Mutating a helical minibinder against a bacterial PadR family regulator

The site on this PadR family transcriptional regulator mixes exposed hydrophobic side chains on helices with a loop carrying acidic and polar groups. A binder has to cover the former while leaving the latter with water or hydrogen-bond partners. All structures and binding outcomes here come from prediction, and none has been measured.

Target: MPNRNPEMLRGTVELLILTALSRGRHHGFGIARWLEETSDDHLQLEEGSLYPALHRMERRGWLEAEWGISDNRRQVKLYRLTSLGRARLRSETEGWTAFAAAIGKVLQAAEAG

Starting binder: SKFFQKTLNEIAETIAMQIMIMASEGKKPEEIEKKALKLAEKMIKNFVKKNGIKDPEFSKKMFKFLKDFIKLFLKILENS

Predicted complex (target, then binder):
């Protein structure tokens, strides 16, 4: 089904990718695995959403990639944040913090009513 | 209570993020709702087990709020 606000939804996936890469380089699968492990398997990101986002973010200069060898001895693309990507992470984190506060206000009003 | 509200907020934030991930992946609203409700059940079970909460009213009340939140959030996403 089509999304009503695709920019906001893409921003969520981009935030998660930026966060995963904030501490180091990852190949694409490693980003998804990091998210699952860090969230106790509560958050899951499919490869069909992940790789198009990585491509867009690389084109925007937020990420750069180099070819390397994974733990499984396969050639993989390793991603890392650029300085522009780190600036984007800061602004997206601020936006999420405001969104989370709004969720709290809605839930507080519902409990009171 | 402040403990109940803080827990509710934290679980809702995680569920909202997963809803947005699933929506970005093109999943249908019915599928998203079903999976979000299962996630809410899982998160409540994990929380009550970790904290030794034995009051079934705590879980029942928490799920009621999360169910209403999930329905509201999906409606907001559809209209935004």

The binder has three helices. Each round is compared with the baseline, the best design so far. Mutations are always in the binder, and the residues they contact are the target's.

Round 1. A12F/M20I changes helix 1, where A12 grazes target I103 and L107 and M20 lies against L9, T12 and W96. The pair is predicted to weaken binding and is dropped. F12 packs against both of alanine's neighbours and I20 adds M8, but binder S24 loses L9 and F69 loses I103. The new shapes may disturb the packing around them.

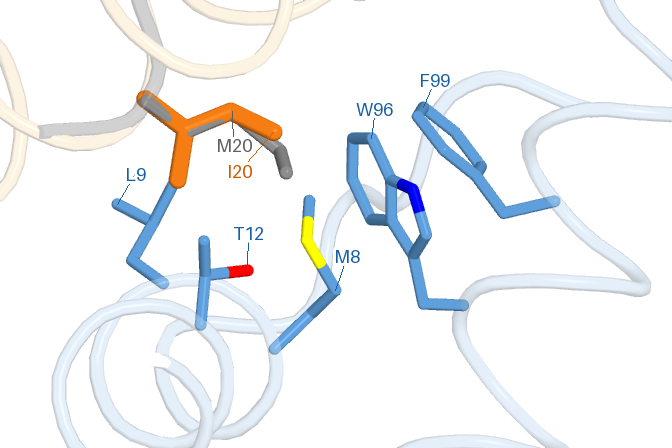
M20I beside target M8, L9, T12 and W96, with the old side chain gray, the new one orange and target residues blue. Throughout, dashed lines are the polar contacts of just the one model drawn; some don't hold up in repeat predictions, and the text doesn't count them.

Round 2. S24L/E25M/L72E/N79E replaces S24, which touches target L9, and E25, which meets S49 and hydrogen-bonds to the backbone of E46. L72 only brushes V106, and N79 has no lasting partner. The variant ranks far lower, with no reliable bound structure. Methionine cannot make glutamate's hydrogen bond, and a charge at 72 may destabilize helix 3, but neither cause is established.

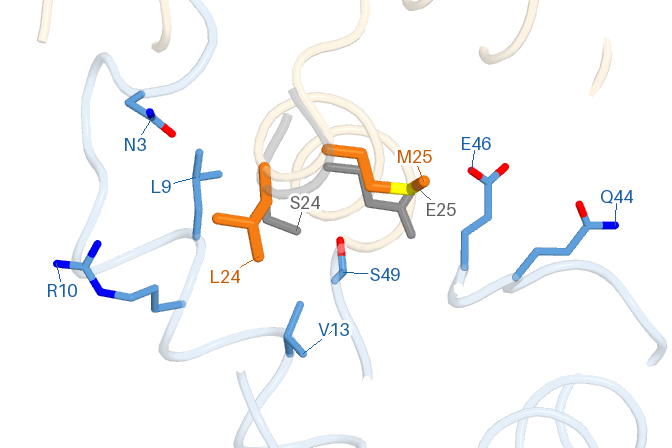
S24L/E25M near target L9, V13, E46 and S49.

Round 3. In L8Y/M20E/L39Q/S80Y, the outgoing L8 contacts target L107, M20 contacts L9, T12 and W96, and L39 contacts H42, while S80 skims R4, N5 and M8. Predicted binding falls sharply, and the complex cannot be placed with confidence. Burying a carboxylate in the mostly nonpolar surroundings of position 20 is one plausible cost.

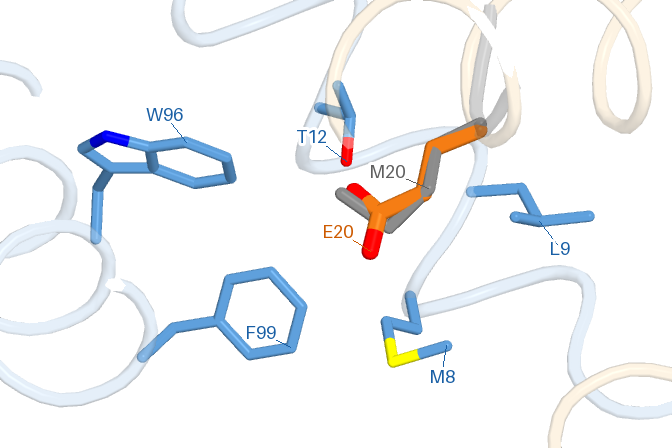
M20E laid onto the earlier design's pose, among target M8, L9, T12 and W96.

Round 4. S24Y/E78Q alters the serine beside target L9 and a helix 3 glutamate that scarcely reaches R4. It comes out far ahead in the prediction and becomes the baseline. Y24 spreads over L9, R10, V13 and S49 and hydrogen-bonds to R56, while Q78 and binder L74 and L77 meet target M1. Tyrosine plausibly fills room that serine leaves empty, with a polar tip suited to arginine, though E78Q may contribute too.

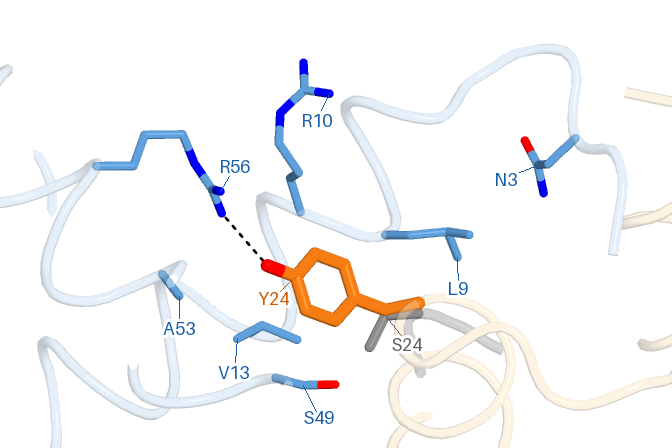
S24Y with target L9, R10, V13, S49 and R56.

Round 5. N9T/E13Q/M20L/E41R covers N9, in light contact with target G104 and L107, E13 against A100, and M20 against M8, L9, T12, W96 and F99. E41 has no regular partner. The set is predicted to strengthen binding, and all four mutations join the baseline. T9 settles on G104, and Q13 reaches I103 and hydrogen-bonds to the A100 backbone. L20 keeps M8, L9 and T12, and R41 stays off the target. A neutral amide may suit the surface at 13 better than an acid, but the credit cannot be divided.

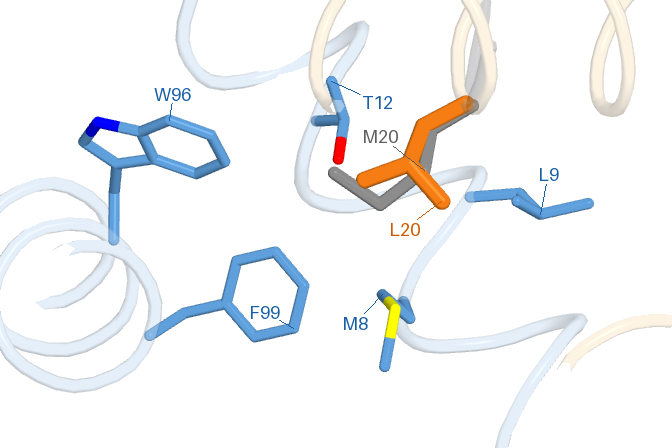
M20L among target M8, L9, T12, W96 and F99.

Round 6. F4N/L8W/A12F/L39H changes F4 on target E111, L8 on L107, A12 loosely beside I103 and L107, and L39 on H42. The result ranks much lower. N4 and W8 have no stable contact, H39 hardly reaches H42, and F12 touches L107. Binder T9 loses G104, and Q13 loses I103 and its hydrogen bond, suggesting that the large rings displace this part of helix 1.

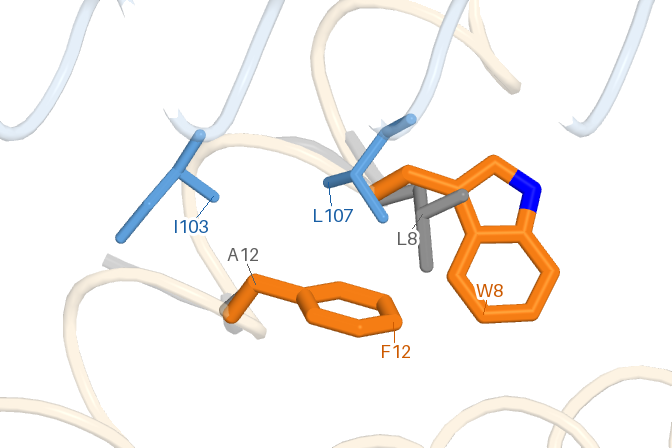
A12F/L8W opposite target I103 and L107.

Round 7. Q18E/L20F replaces Q18, which rests on target L43 and hydrogen-bonds to the Q44 backbone, and L20, which sits against M8, L9 and T12. This variant comes out behind in the prediction. E18 keeps glutamine's contacts and F20 adds W96 and F99, so the contacts alone offer no explanation. An extra charge beside the acidic loop or a crowded ring could be responsible.

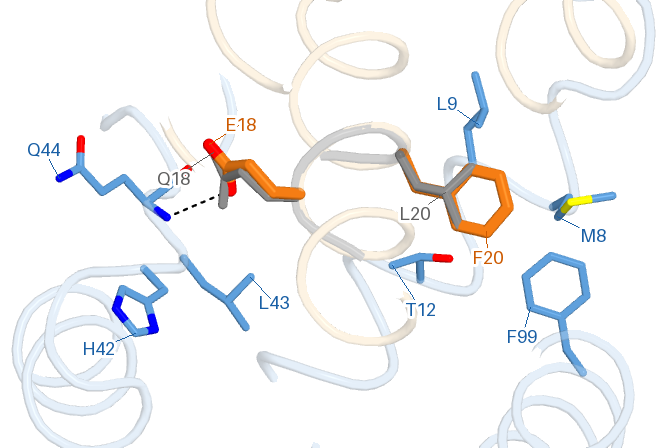
L20F/Q18E with target M8, L9, T12, L43, Q44 and F99.

Round 8. Q5R/L8Y/E25Q/F65Y involves Q5 on target Q108, L8 on L107, E25 at E46 and S49, and F65 on A110 and E111. It is predicted to diminish binding greatly. R5 gains a salt bridge to E111, and Q25 keeps the backbone hydrogen bond without the like charge. Y8 still meets L107, but Y65 loses A110, and binder F4, T9 and Q13 lose E111, G104 and I103 respectively. Poorer seating on that target helix may outweigh the better charge pairing.

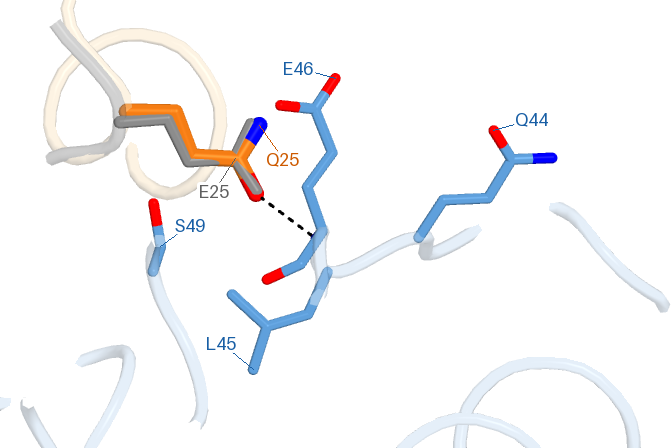
E25Q beside target Q44, L45, E46 and S49.

Round 9. L20Y/M43Q exchanges the leucine against target M8, L9 and T12 and the helix 2 methionine against H42. The pair ranks well below the baseline. Y20 adds F99 and Q43 still touches H42. The cost may lie in putting polar groups where nonpolar ones are buried, which a contact alone does not reveal.

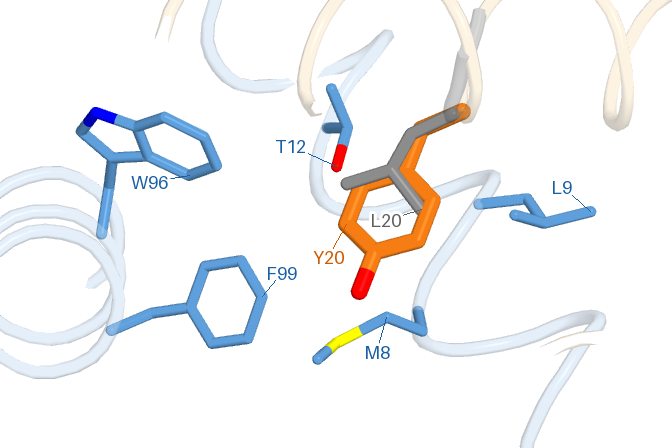
L20Y among target M8, L9, T12, W96 and F99.

Round 10. Q5R/Y24S changes Q5, against target Q108, and Y24, which spans L9, R10, V13 and S49 and bonds to R56. Binding is predicted to weaken markedly. R5 again pairs with E111, but S24 retains only L9, which binder L20 now loses. Removing the ring is the likelier cause, given round 4.

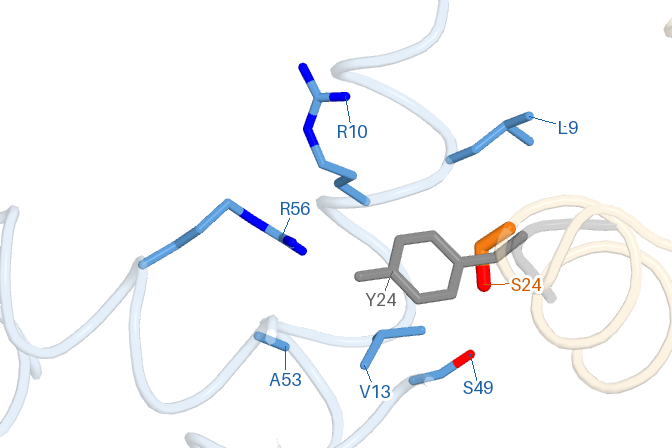
Y24S facing target L9, R10, V13, S49 and R56.

Round 11. L8I/L39F/F65E/F69I alters L8 on target L107, L39 on H42, F65 on A110 and E111, and F69 on I103 and L107. The variant falls far behind and yields no dependable model of the complex. Losing both phenylalanines probably strips hydrophobic cover from the target helix, and E65 could repel E111.

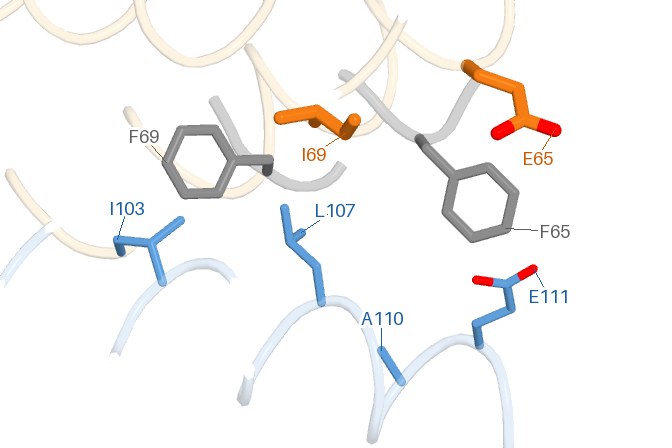
F69I/F65E near target I103, L107, A110 and E111.

Round 12. Q18F/E25K substitutes the residues that hydrogen-bond to the target backbone at Q44 and E46, and that also touch L43 and S49. A large loss of binding is predicted, with the binder's placement uncertain. Lysine might seem a good match for E46, but neither new side chain can accept a backbone hydrogen bond, so the loop may lose its anchors.

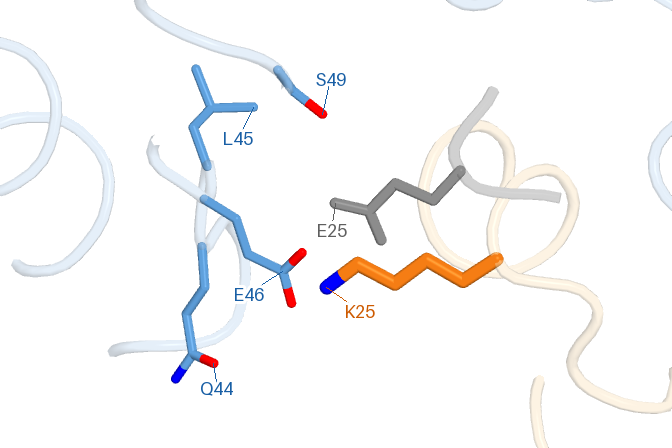
E25K beside target Q44, L45, E46 and S49.

Round 13. M17L/Y24S changes M17, which reaches target L16, L43 and W96, along with Y24, set between L9, V13 and R56. It ranks far lower. The shorter L17 misses L16, and S24 again keeps only L9. The repeat supports a role for the tyrosine, although M17L may add its own cost.

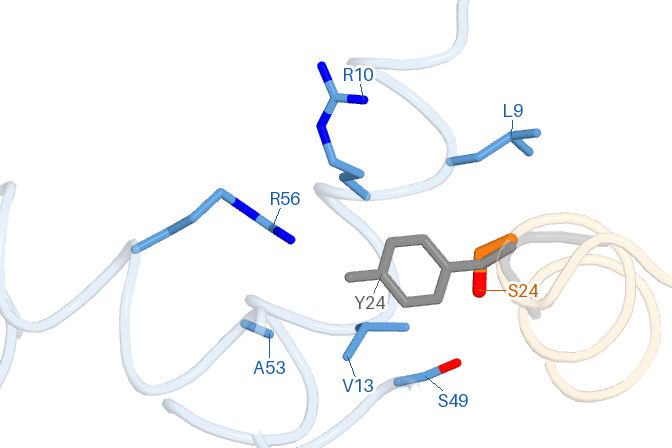
Y24S with target L9, R10, V13, S49 and R56.

Round 14. L8A/K27Y/K61Y/F69L replaces L8 on target L107, F69 on I103 and L107, and the lysines that form salt bridges to E46 (K27) and E111 (K61). The set is predicted to diminish binding substantially. A8 barely reaches L107, L69 loses I103, Y27 offers E46 a neutral hydrogen bond, and Y61 finds no partner. Thinner packing and lost charge pairs probably both matter.

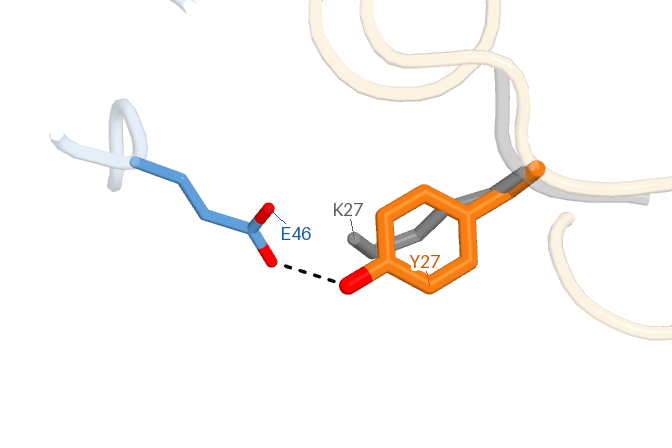
K27Y next to target E46.

Round 15. E25I/F65Y mutates E25, which touches target S49 and bonds to the E46 backbone, and F65, which lies on A110 and E111. This pair comes out far behind in the prediction. Both keep their packing partners, but I25 lacks the hydrogen bond and binder I21 loses L45. The loop may be held less well, or the hydroxyl at 65 may be unwelcome.

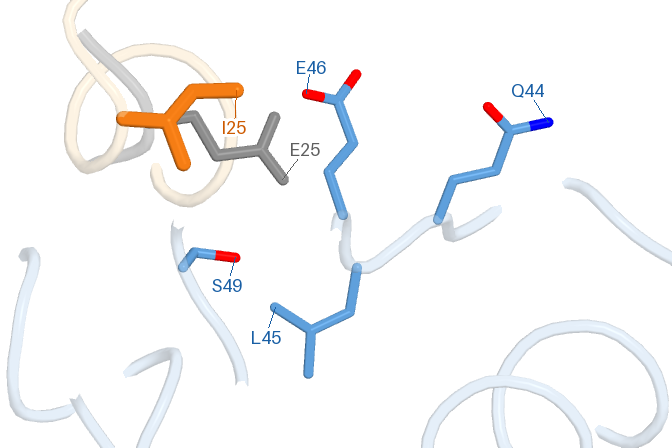
E25I beside target Q44, L45, E46 and S49.

Round 16. T14L/A16G changes T14, against target L43, and A16, which just reaches I103. Predicted binding drops steeply. L14 still meets L43 and G16 touches nothing steadily, while binder K42 and N46 lose their hold on H42. Leucine may nudge helix 2 away, and glycine tends to destabilize a helix.

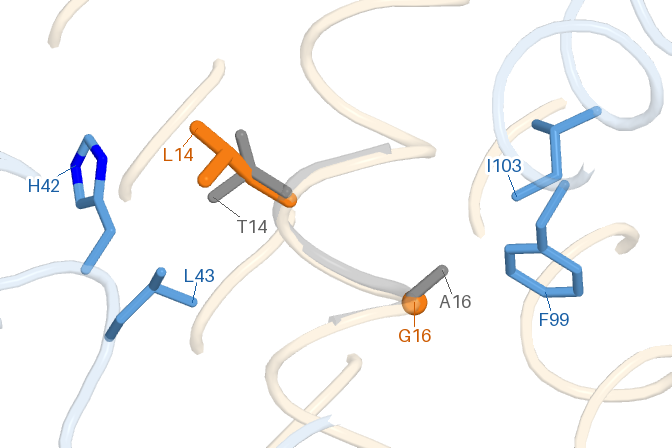
T14L/A16G with target H42, L43, F99 and I103.

Round 17. A12V/E25D enlarges the alanine grazing target I103 and L107 and shortens the glutamate bonded to the E46 backbone. The variant ranks much lower. D25 bonds to S49 instead and remains near the E46 charge. V12 packs on I103 and L107, but binder L8, T9 and Q13 lose L107, G104 and I103 respectively. As with phenylalanine, added bulk at 12 may prop the helices apart.

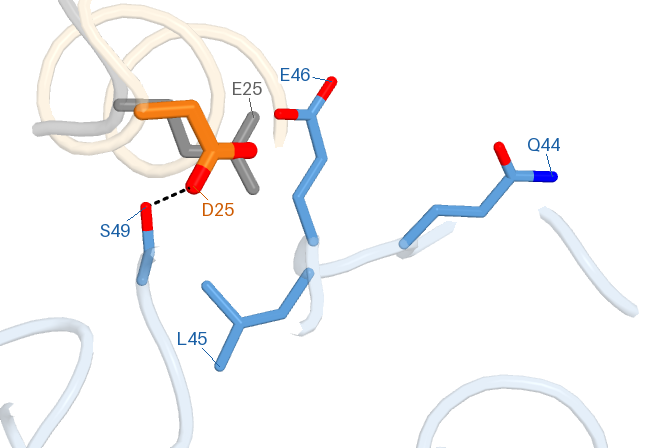
E25D beside target Q44, L45, E46 and S49.

The best design is the round 5 baseline, N9T/E13Q/M20L/S24Y/E41R/E78Q. It ranks far higher than the start, with a confidently predicted interface.

Final binder: SKFFQKTLTEIAQTIAMQILIMAYEGKKPEEIEKKALKLARKMIKNFVKKNGIKDPEFSKKMFKFLKDFIKLFLKILQNS

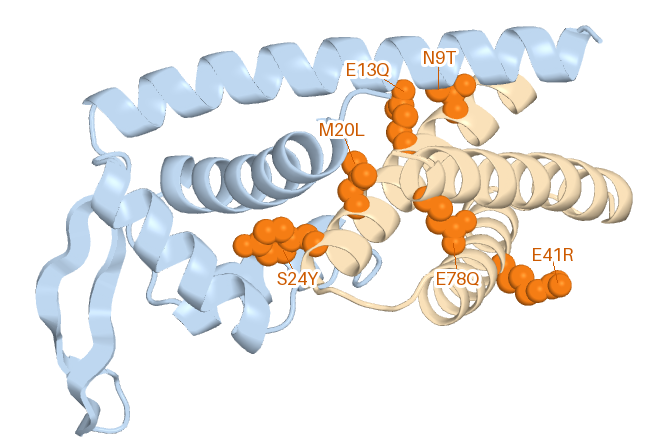
The final complex, with the target pale blue, the binder pale orange and side chains that differ from the start as orange spheres.

The predictions favor a binder whose first helix carries most of the interface, though every preference is inferred from grouped mutations. The best supported is tyrosine at 24, covering target L9 and V13 and bonding to R56. Nearby, the favored arrangement has leucine at 20 and hydrophobic M17 and I21 over target L16, L43, L45 and W96. Along target A100 to E111, it uses binder L8, F65 and F69 for cover, compact T9 and A12 for a close approach, and Q13 for a backbone hydrogen bond.

At the target's loop, the predictions favor keeping binder Q18 and E25 as backbone partners, despite the like charge of E46, with L39 and M43 against H42. Binder K27 and K61 pair with target E46 and E111. Changes to avoid include bulk at 12, rings at 8, charged or aromatic residues at 20, and glycine within helix 1. An added contact or salt bridge is not enough for a better prediction, especially when neighbouring residues lose theirs.